# Reading an antibody interface on NAD-glutamate dehydrogenase

## The starting pose

The target is a stretch of NAD-glutamate dehydrogenase from Streptomyces, an enzyme that breaks down glutamate using NAD. The binder is an antibody Fv, made of a VH and a VL domain. Every structure and every binding outcome here comes from a computer prediction, not from a laboratory measurement.

Target: MTIAGVSPVGELVDVFVIYEDGTPAHMQVLAGTEPMLSRPGAFVSRAEYGERVRELREGTAARVAELEAADEAHHRADYDALRAAGVAEDSARRLSGYGGA

Starting design, VH then VL: VH: EVQLQESGPSLVKPSQTLSLTCSVTGDSVTKNAWSWIRKFPGNKLEYMGYIKPSGRARYHPSLKSRISITRDTSKNQHYLQLSSVTTEDTATYYCANKKLSYWGEGTLVTVSA VL: DIVLTQSPATLSVTPGDSVSLSCRASQSVIDTLHWYQQKSHESPRLLIKYTFESESGIPSRFSGSGSGTDFTLSINSVETEDFGMYFCQQSLGRFATFGGGTKLEIK

Predicted starting complex, target first:
């Protein structure tokens, strides 16, 4: 940011927070100041913030995968019913939305 | 670094088939899922469908009678075909990865008599 | 499809103002809500993924919050390069859907 490699008074620094509900936040504040939190939380290290973010991402990916699996099972049932009724494989896939294995 | 580039005709006549190519560099077309998105005049974005690593495609229901997404693994490309186009298909077409974190530059396709 | 409704449609501000853009989902998307910026003649640029996680290289003045159905993109002290369109996008469903956009323009 600064050309001389020395920041003027009021340099921004990174601050990391984990609120009581587990939500991480990243903000920049003027050096030497402490931001007011809009709700209860704790200031944490960059490493703690990063681990919390990764944990949430992994948990969300798992939840999404479960929902996708349930949705595909639904489409598989529709596909199977169409095939049992004599619909050709390609047509049954398009009509049911089953993309399957 | 993943890079995506759309190519194809910029002008298509009504009732024809719109055909676009997405060239992928920096990743393998077989290792990820790849998407097509279009942006209409007026800034409406529409997700069209994607092709899975297995090579099977999934299509948005509003398009599934007219859309085909395929690939050529030897060229590291995937393709969009949209049949029976009308002027309402005029849009900027983008290819992207499934997570929509890498986008091509987009190509404007105008459907006009 | 999960409908995303963005408000306001247009937001006119002076550089230096702080703003919030709203995205509401027709059903819960958990935290699978992402924000994009698109300037004229450019491709969409991912800013915030999974509600609050900044993409690499994105200025820290951009932040996201919310959960479930109500989401906010905040821009602290808008800069002149920030003017353009902002879209939210959900990735819970099989096919992504996008909000109608908020245009951020100079007052």
């Amino acid at each position: 940011m600064t050309i001389a490699g020395v920041s003027p008074v009021g340099e921004l620094v990174d601050v990391f927070v984990i609120y009581e509900d587990g939500t991480p936040a990243h903000m920049q504040v003027l050096a030497g100041t402490e931001p007011m939190l809009s709700r209860p939380g704790a200031f944490v290290s960059r490493a703690e913030y990063g681990e919390r973010v990764r944990e949430l991402r992994e948990g969300t990916a798992a939840r999404v995968a479960e929902l996708e699996a349930a949705d595909e099972a639904h489409h598989r049932a529709d596909y199977d019913a169409l095939r049992a009724a004599g619909v050709a494989e390609d047509s049954a896939r398009r009509l049911s939305g089953y993309g399957g294995a | 670094e993943v890079q995506l580039q759309e190519s194809g005709p910029s002008l298509v006549k009504p009732s024809q088939t719109l055909s676009l190519t997405c060239s992928v560099t920096g990743d393998s077309v077989t290792k990820n899922a790849w998407s097509w998105i279009r942006k209409f005049p007026g800034n409406k974005l529409e997700y069209m469908g994607y092709i899975k690593p297995s090579g099977r495609a999934r299509y948005h229901p509003s398009l599934k009678s007219r859309i085909s997404i395929t690939r050529d693994t030897s060229k590291n490309q995937h393709y969009l075909q949209l049949s029976s186009v009308t002027t309402e298909d005029t849009a900027t077409y983008y290819c992207a990865n499934k997570k929509l974190s890498y986008w091509g530059e987009g190509t404007l396709v105008t459907v006009s008599a | 499809d999960i409908v995303l409704t963005q408000s306001p449609a247009t937001l006119s501000v002076t550089p230096g103002d702080s703003v919030s853009l709203s995205c509401r989902a027709s059903q819960s998307v958990i935290d699978t809500l992402h924000w994009y910026q698109q300037k004229s003649h450019e491709s969409p640029r991912l800013l915030i993924k999974y509600t609050f996680e900044s993409e690499s290289g994105i200025p820290s003045r951009f932040s996201g919050s919310g959960s479930g159905t109500d989401f906010t993109l905040s821009i602290n002290s808008v800069e002149t390069e920030d003017f353009g369109m902002y879209f939210c996008q959900q990735s819970l469903g099989r096919f992504a859907t996008f909000g109608g956009g908020t245009k951020l323009e100079i007052k």

Residues are numbered sequentially along each chain shown.

The modelled site is mostly helical, with a strand surface on one side and a glycine-rich loop near the end of the chain. It is strongly charged: target Arg57, Arg63, Arg93 and Arg94 are basic, while Asp71 and Glu72 are acidic.

VL does much of the work. In CDR-L2, Tyr50 lies against target Arg57, Glu53 forms a salt bridge with that same arginine, and Phe52 rests on Pro24. In CDR-L1, Asp31 hydrogen-bonds to Thr60 and Ile30 covers Arg63. In CDR-L3, Leu92 meets Leu67, and Arg94 pairs with Asp71 and hydrogen-bonds to His75. From VH, CDR-H2 supplies Arg58, in a salt bridge with Glu72, and Arg56, which touches Gly99 but sits near the like-charged Arg93.

## CDR-L2 and CDR-H2

Does VL Y50H/E53Y, a pair of replacements in CDR-L2, improve binding, or is it a liability?

Prediction: It's a liability, and a large one; the template stays as it was. In the template, Tyr50 packs on target Arg57 and Glu53 forms a salt bridge with it. With His50 and Tyr53, the model finds no placement it trusts. A likely factor is that Tyr53 has no negative charge to offer the arginine, though the pair cannot be separated.

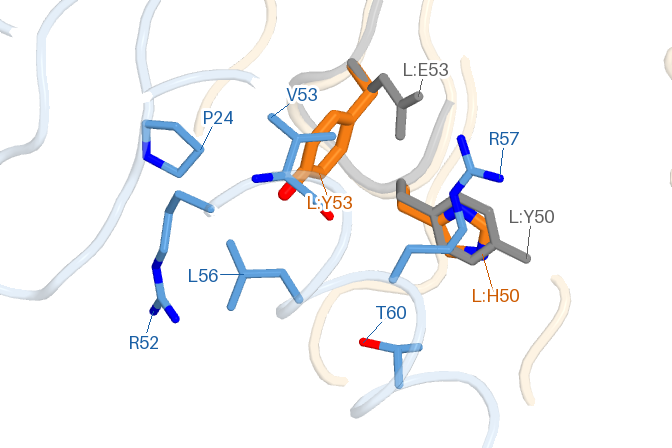
VL Y50H/E53Y laid onto the earlier pose, near target Arg57 and Thr60, with old side chains in gray, new ones in orange and target residues in blue. These views use one predicted model apiece and draw its polar contacts as dashes; the description keeps to bonds found in a majority of the models.

What happens to binding in the VH R56H variant, changed in CDR-H2?

Prediction: It likely stays put, so the template keeps Arg56. That arginine lies against target Gly99 with its charge uncomfortably close to Arg93. His56 makes only slight contact with either, and the pose shifts. Perhaps losing some packing and easing a charge clash cancel out.

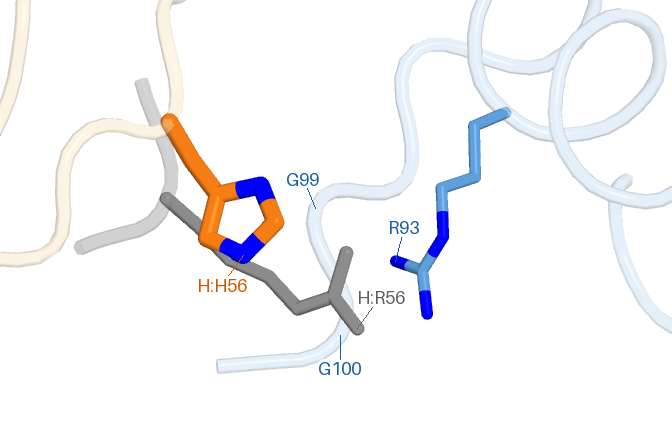
VH R56H beside target Arg93, Gly99 and Gly100.

## CDR-L1 and its neighbours

How does VH S54D combined with VL D31N change affinity for the target?

Prediction: Probably raises it, and both replacements join the template. VH residue 54, in CDR-H2, has no steady target contact before or after. VL residue 31, in CDR-L1, keeps its hydrogen bond to target Thr60 as asparagine and now packs on it too. The pose also shifts: VL Glu53 settles against Arg57, and VL Asn76 gains a hydrogen bond to Gln28. A neutral amide evidently can serve beside polar Thr60, but the gain cannot be assigned to either replacement.

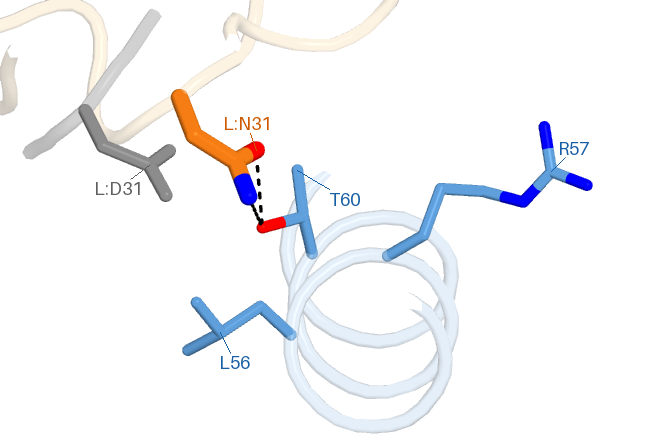
VL D31N near target Leu56, Arg57 and Thr60.

Any binding penalty from VL Y50F/E53L, both in CDR-L2?

Prediction: Yes, a heavy penalty, and neither replacement is kept. Before the change, Tyr50 packs on target Arg57 and Thr60, while Glu53 packs on Val53 and Arg57 and holds the arginine in a salt bridge. Afterwards the model cannot settle on a pose. Leucine has no charge to pair with Arg57, which probably matters; how much the lost tyrosine hydroxyl adds is unknown.

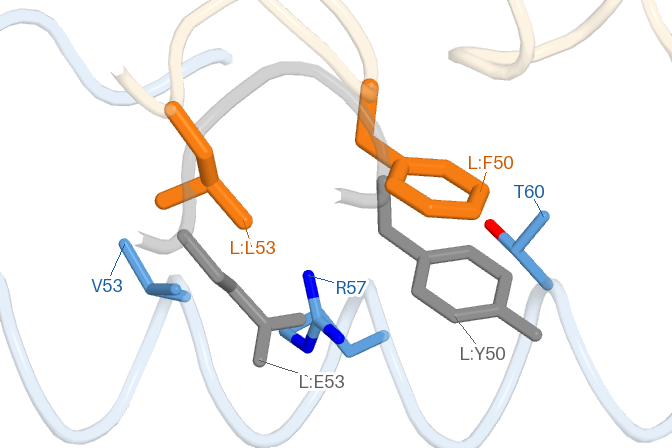
VL Y50F/E53L near target Val53, Arg57 and Thr60.

A colleague thinks the VL T32A variant, altered in CDR-L1, binds the target more poorly than the template. Is that so?

Prediction: No, it should bind more strongly, and Ala32 is carried forward. The contacts do not say why. Thr32 only grazes target Thr60 and Val64, and Ala32 grazes Thr60 alone. The pose shifts as well, so the smaller side chain may simply allow a better overall fit.

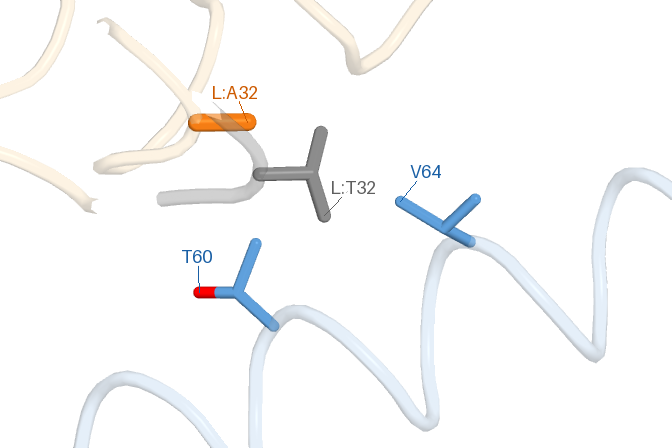
VL T32A near target Thr60 and Val64.

Is the VL N31Q variant, also in CDR-L1, predicted to strengthen or weaken binding to the target?

Prediction: Neither; predicted binding stays about the same, and Asn31 remains. Asparagine hydrogen-bonds to target Thr60. Glutamine keeps that bond and reaches Leu56 as well. The two share the same amide group, which may be why they perform alike; the extra reach brings no visible benefit.

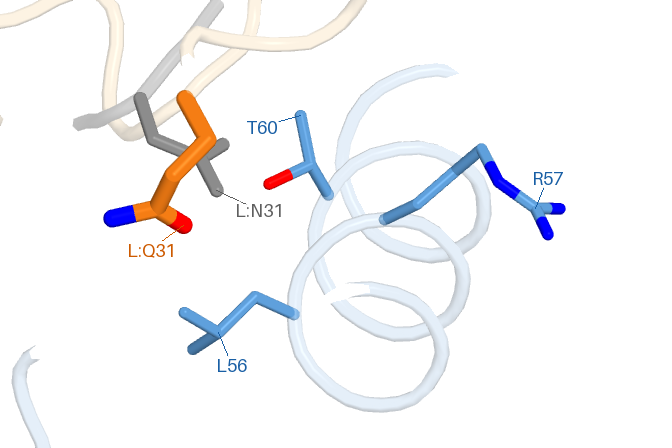
VL N31Q near target Leu56, Arg57 and Thr60.

## Between CDR-H2 and CDR-L2

Does VH R58T combined with VL Y50Q improve binding, or is it a liability?

Prediction: It's a serious liability, and the template is unchanged. VH Arg58 forms a salt bridge with target Glu72, packs on His75 and hydrogen-bonds to the backbone of Gly97. VL Tyr50 packs on Arg57 and Thr60. With both replaced, no reliable pose emerges. Threonine is short and uncharged, so it cannot replace the salt bridge, but the glutamine may share the blame.

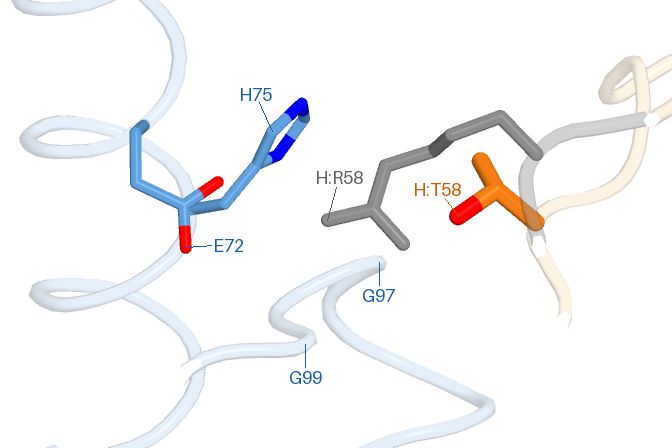
VH R58T near target Glu72, His75, Gly97 and Gly99.

What happens to binding in the VL F52V/E53R variant, with two neighbours in CDR-L2 changed?

Prediction: It likely goes down, and by a lot, so both original residues stay. Phe52 packs on target Pro24, Val53 and Leu56; Glu53 packs on Val53 and Arg57 and pairs with the arginine's charge. The variant has no dependable pose. Arg53 would bring positive charge to a positive partner, a plausible reason for the drop, while Val52 offers a smaller greasy surface than phenylalanine.

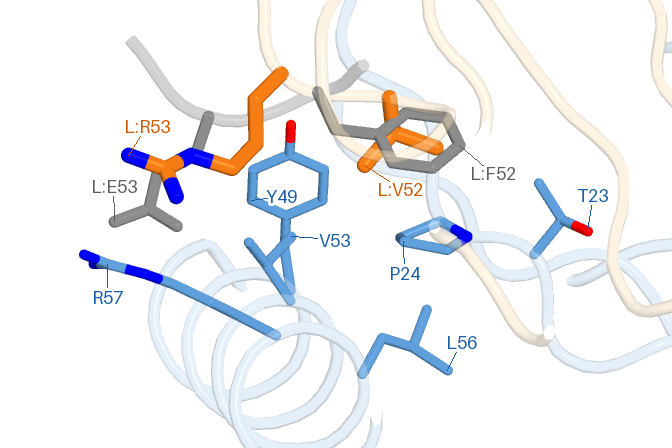
VL F52V/E53R near target Pro24, Val53, Leu56 and Arg57.

## CDR-L3 and its partners

How does VL G93R, in CDR-L3, change affinity for the target?

Prediction: Probably raises it, and Arg93 enters the template. Gly93 has no steady contact with the target. The new arginine packs on target Leu67 and forms a salt bridge with Asp71, while neighbouring VL Arg94 gains one with Glu72. Placing positive charge near this acidic pair is the likely reason, and here a single replacement accounts for the change.

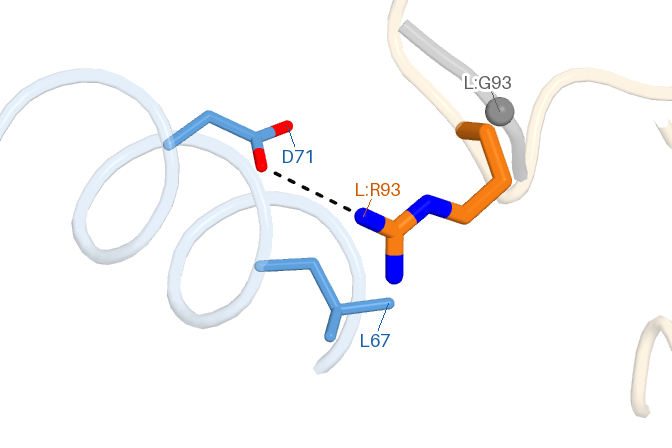
VL G93R near target Leu67 and Asp71.

Any binding penalty from VH R58D combined with VL L92Q?

Prediction: None, and no bonus either; the template stays as it is. That is surprising. VH Arg58 loses its salt bridge with target Glu72, its contacts with His75 and its hydrogen bond to the Gly97 backbone, leaving Asp58 just grazing Gly99. VL Gln92 touches Val64 and Leu67 only lightly, where Leu92 packed on Leu67. The pose shifts and VL Ile30 now packs on Thr60, but the contacts do not clearly explain why binding holds.

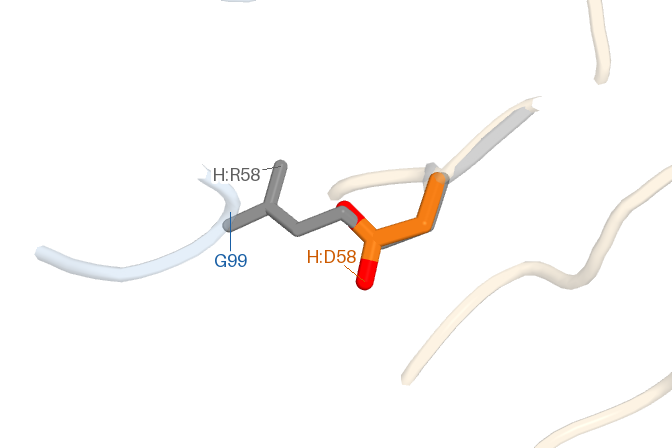
VH R58D beside target Gly99, with the old binder laid onto the new pose.

The same colleague expects the VL L92Y/R93H variant, changed twice in CDR-L3, to bind more poorly than the template. Is that right?

Prediction: No, binding should be comparable, and neither replacement is adopted. Tyr92 packs on target Leu67 just as Leu92 does. His93 makes no steady contact, so Arg93's salt bridge with Asp71 disappears. Elsewhere, VL Ser60 gains a hydrogen bond to Asp14 and the backbone of VL Phe52 gains one to Tyr49. These may offset the loss, though that is only an inference.

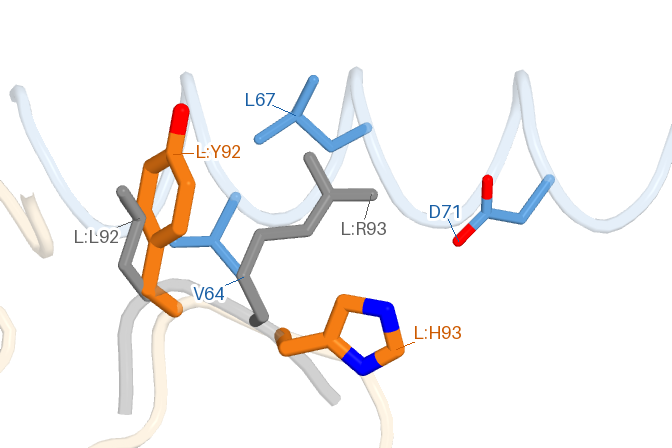
VL L92Y/R93H near target Val64, Leu67 and Asp71.

Is the VL Y50S/L92D variant, spanning CDR-L2 and CDR-L3, predicted to strengthen or weaken binding to the target?

Prediction: Predicted to weaken it, by a wide margin, so the template keeps Tyr50 and Leu92. Ser50 merely grazes target Thr60, where Tyr50 packed on Arg57 and Thr60. Asp92 gives up Leu67 for a salt bridge with Arg63. The pose shifts, and VL Arg93 loses its salt bridge with Asp71. Serine is too small to replace tyrosine's broad ring, a probable contributor, and Asp92's new bond evidently does not compensate.

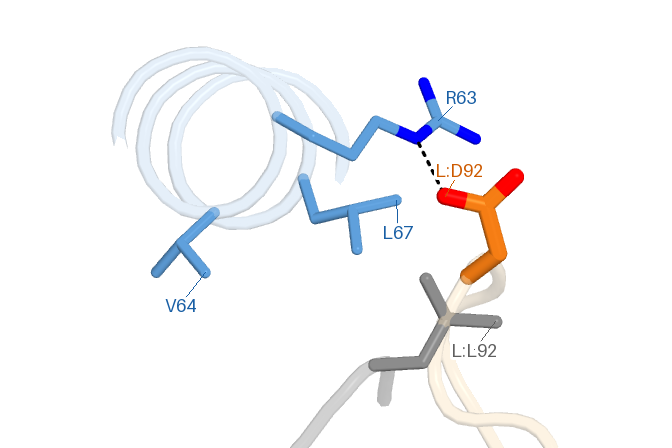
VL L92D near target Arg63, Val64 and Leu67.

Does VH R58K combined with VL L92F improve binding, or is it a liability?

Prediction: It improves binding, and both replacements enter the template. VH Lys58 keeps the salt bridge with target Glu72 and the hydrogen bond to the Gly97 backbone; it gives up His75 but packs on Gly99. VL Phe92 still packs on Leu67. Nearby, VH Lys52 trades its salt bridge with Glu72 for a hydrogen bond to the Gly99 backbone. Lysine preserves the useful positive charge and phenylalanine the greasy contact, but which of them brings the gain is unresolved.

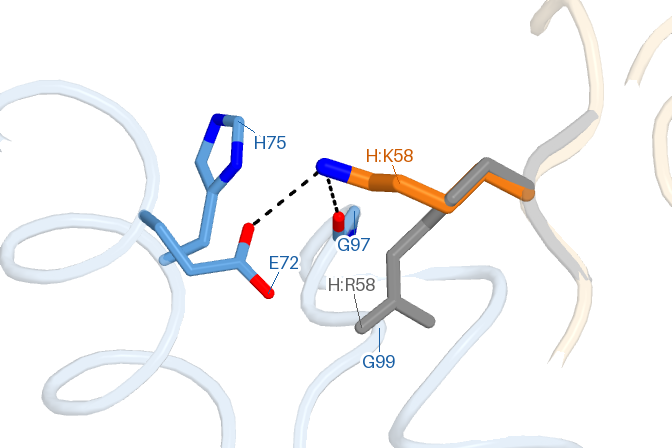
VH R58K near target Glu72, His75, Gly97 and Gly99, with the old binder laid onto the new pose.

## Back to CDR-L1 and CDR-H2

What happens to binding in the VL A32V variant, altered in CDR-L1?

Prediction: It likely goes down, and sharply, so Ala32 stays. Val32 actually touches more than alanine does, packing on target Thr60 where Ala32 only grazes it. Meanwhile VL Arg94 loses its hydrogen bond to His75. The bulkier side chain may crowd this spot and disturb its surroundings, although the contacts alone hardly account for so large a drop.

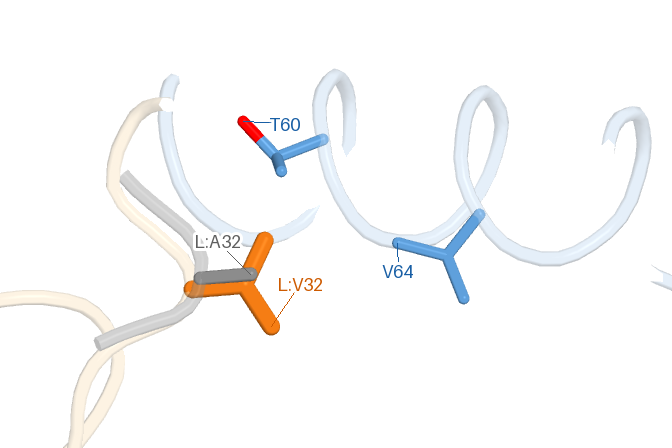
VL A32V near target Thr60 and Val64.

How does VH K52N, in CDR-H2, change affinity for the target?

Prediction: Probably leaves it unchanged, and the template retains Lys52. The lysine hydrogen-bonds to the backbone of target Gly99; the shorter asparagine makes no steady contact. That single bond seems to contribute little on balance.

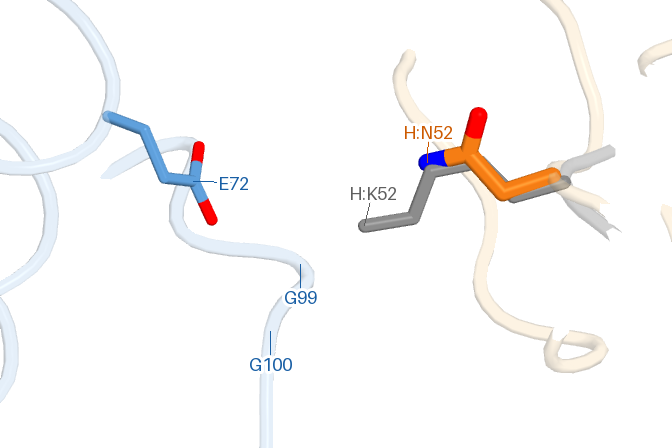
VH K52N near target Glu72, Gly99 and Gly100.

## The final design

The best design overall carries S54D and R58K in VH, and D31N, T32A, L92F and G93R in VL. It is predicted to bind far better than the starting design, in a pose the model holds with confidence.

Final design, VH then VL: VH: EVQLQESGPSLVKPSQTLSLTCSVTGDSVTKNAWSWIRKFPGNKLEYMGYIKPDGRAKYHPSLKSRISITRDTSKNQHYLQLSSVTTEDTATYYCANKKLSYWGEGTLVTVSA VL: DIVLTQSPATLSVTPGDSVSLSCRASQSVINALHWYQQKSHESPRLLIKYTFESESGIPSRFSGSGSGTDFTLSINSVETEDFGMYFCQQSFRRFATFGGGTKLEIK

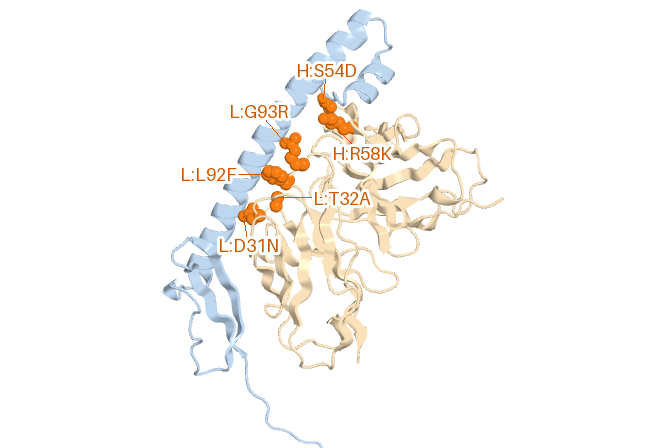
The whole final complex, with the target in pale blue, the binder in pale orange and the side chains that differ from the start as orange spheres.

## What this target wants from a binder

The predictions favor a VL-centred grip around target Arg57. Tyrosine at VL 50 and glutamate at VL 53 look most worth keeping: every variant that replaces either one is predicted to be far worse. Yet each of those variants carries a second replacement, so neither residue's own share is proven. Phe52, resting on Pro24, Val53 and Leu56, also looks valuable, on the evidence of one paired variant.

Beside Thr60, VL 31 favors a polar amide, with asparagine and glutamine about equal. VL 32 favors something small: alanine beats threonine, and valine is sharply worse.

In CDR-L3, position 92 suits a greasy or aromatic side chain against Leu67. Aspartate there coincides with a large loss, though in a paired variant, and glutamine with no change. Arginine at VL 93 is the clearest single gain, reaching Asp71, even if histidine is tolerated alongside Tyr92.

In CDR-H2, a positive charge at VH 58 suits Glu72, but the neutral result with aspartate keeps that lesson tentative. VH 52 and 56 look forgiving, and Asp54 has no contact that explains a role.

What to avoid, on these predictions, is removing the negative charge facing Arg57, trimming Tyr50, or adding bulk at VL 32. A new contact is not enough by itself: both Asp92 and Val32 gain one in variants predicted to bind far worse.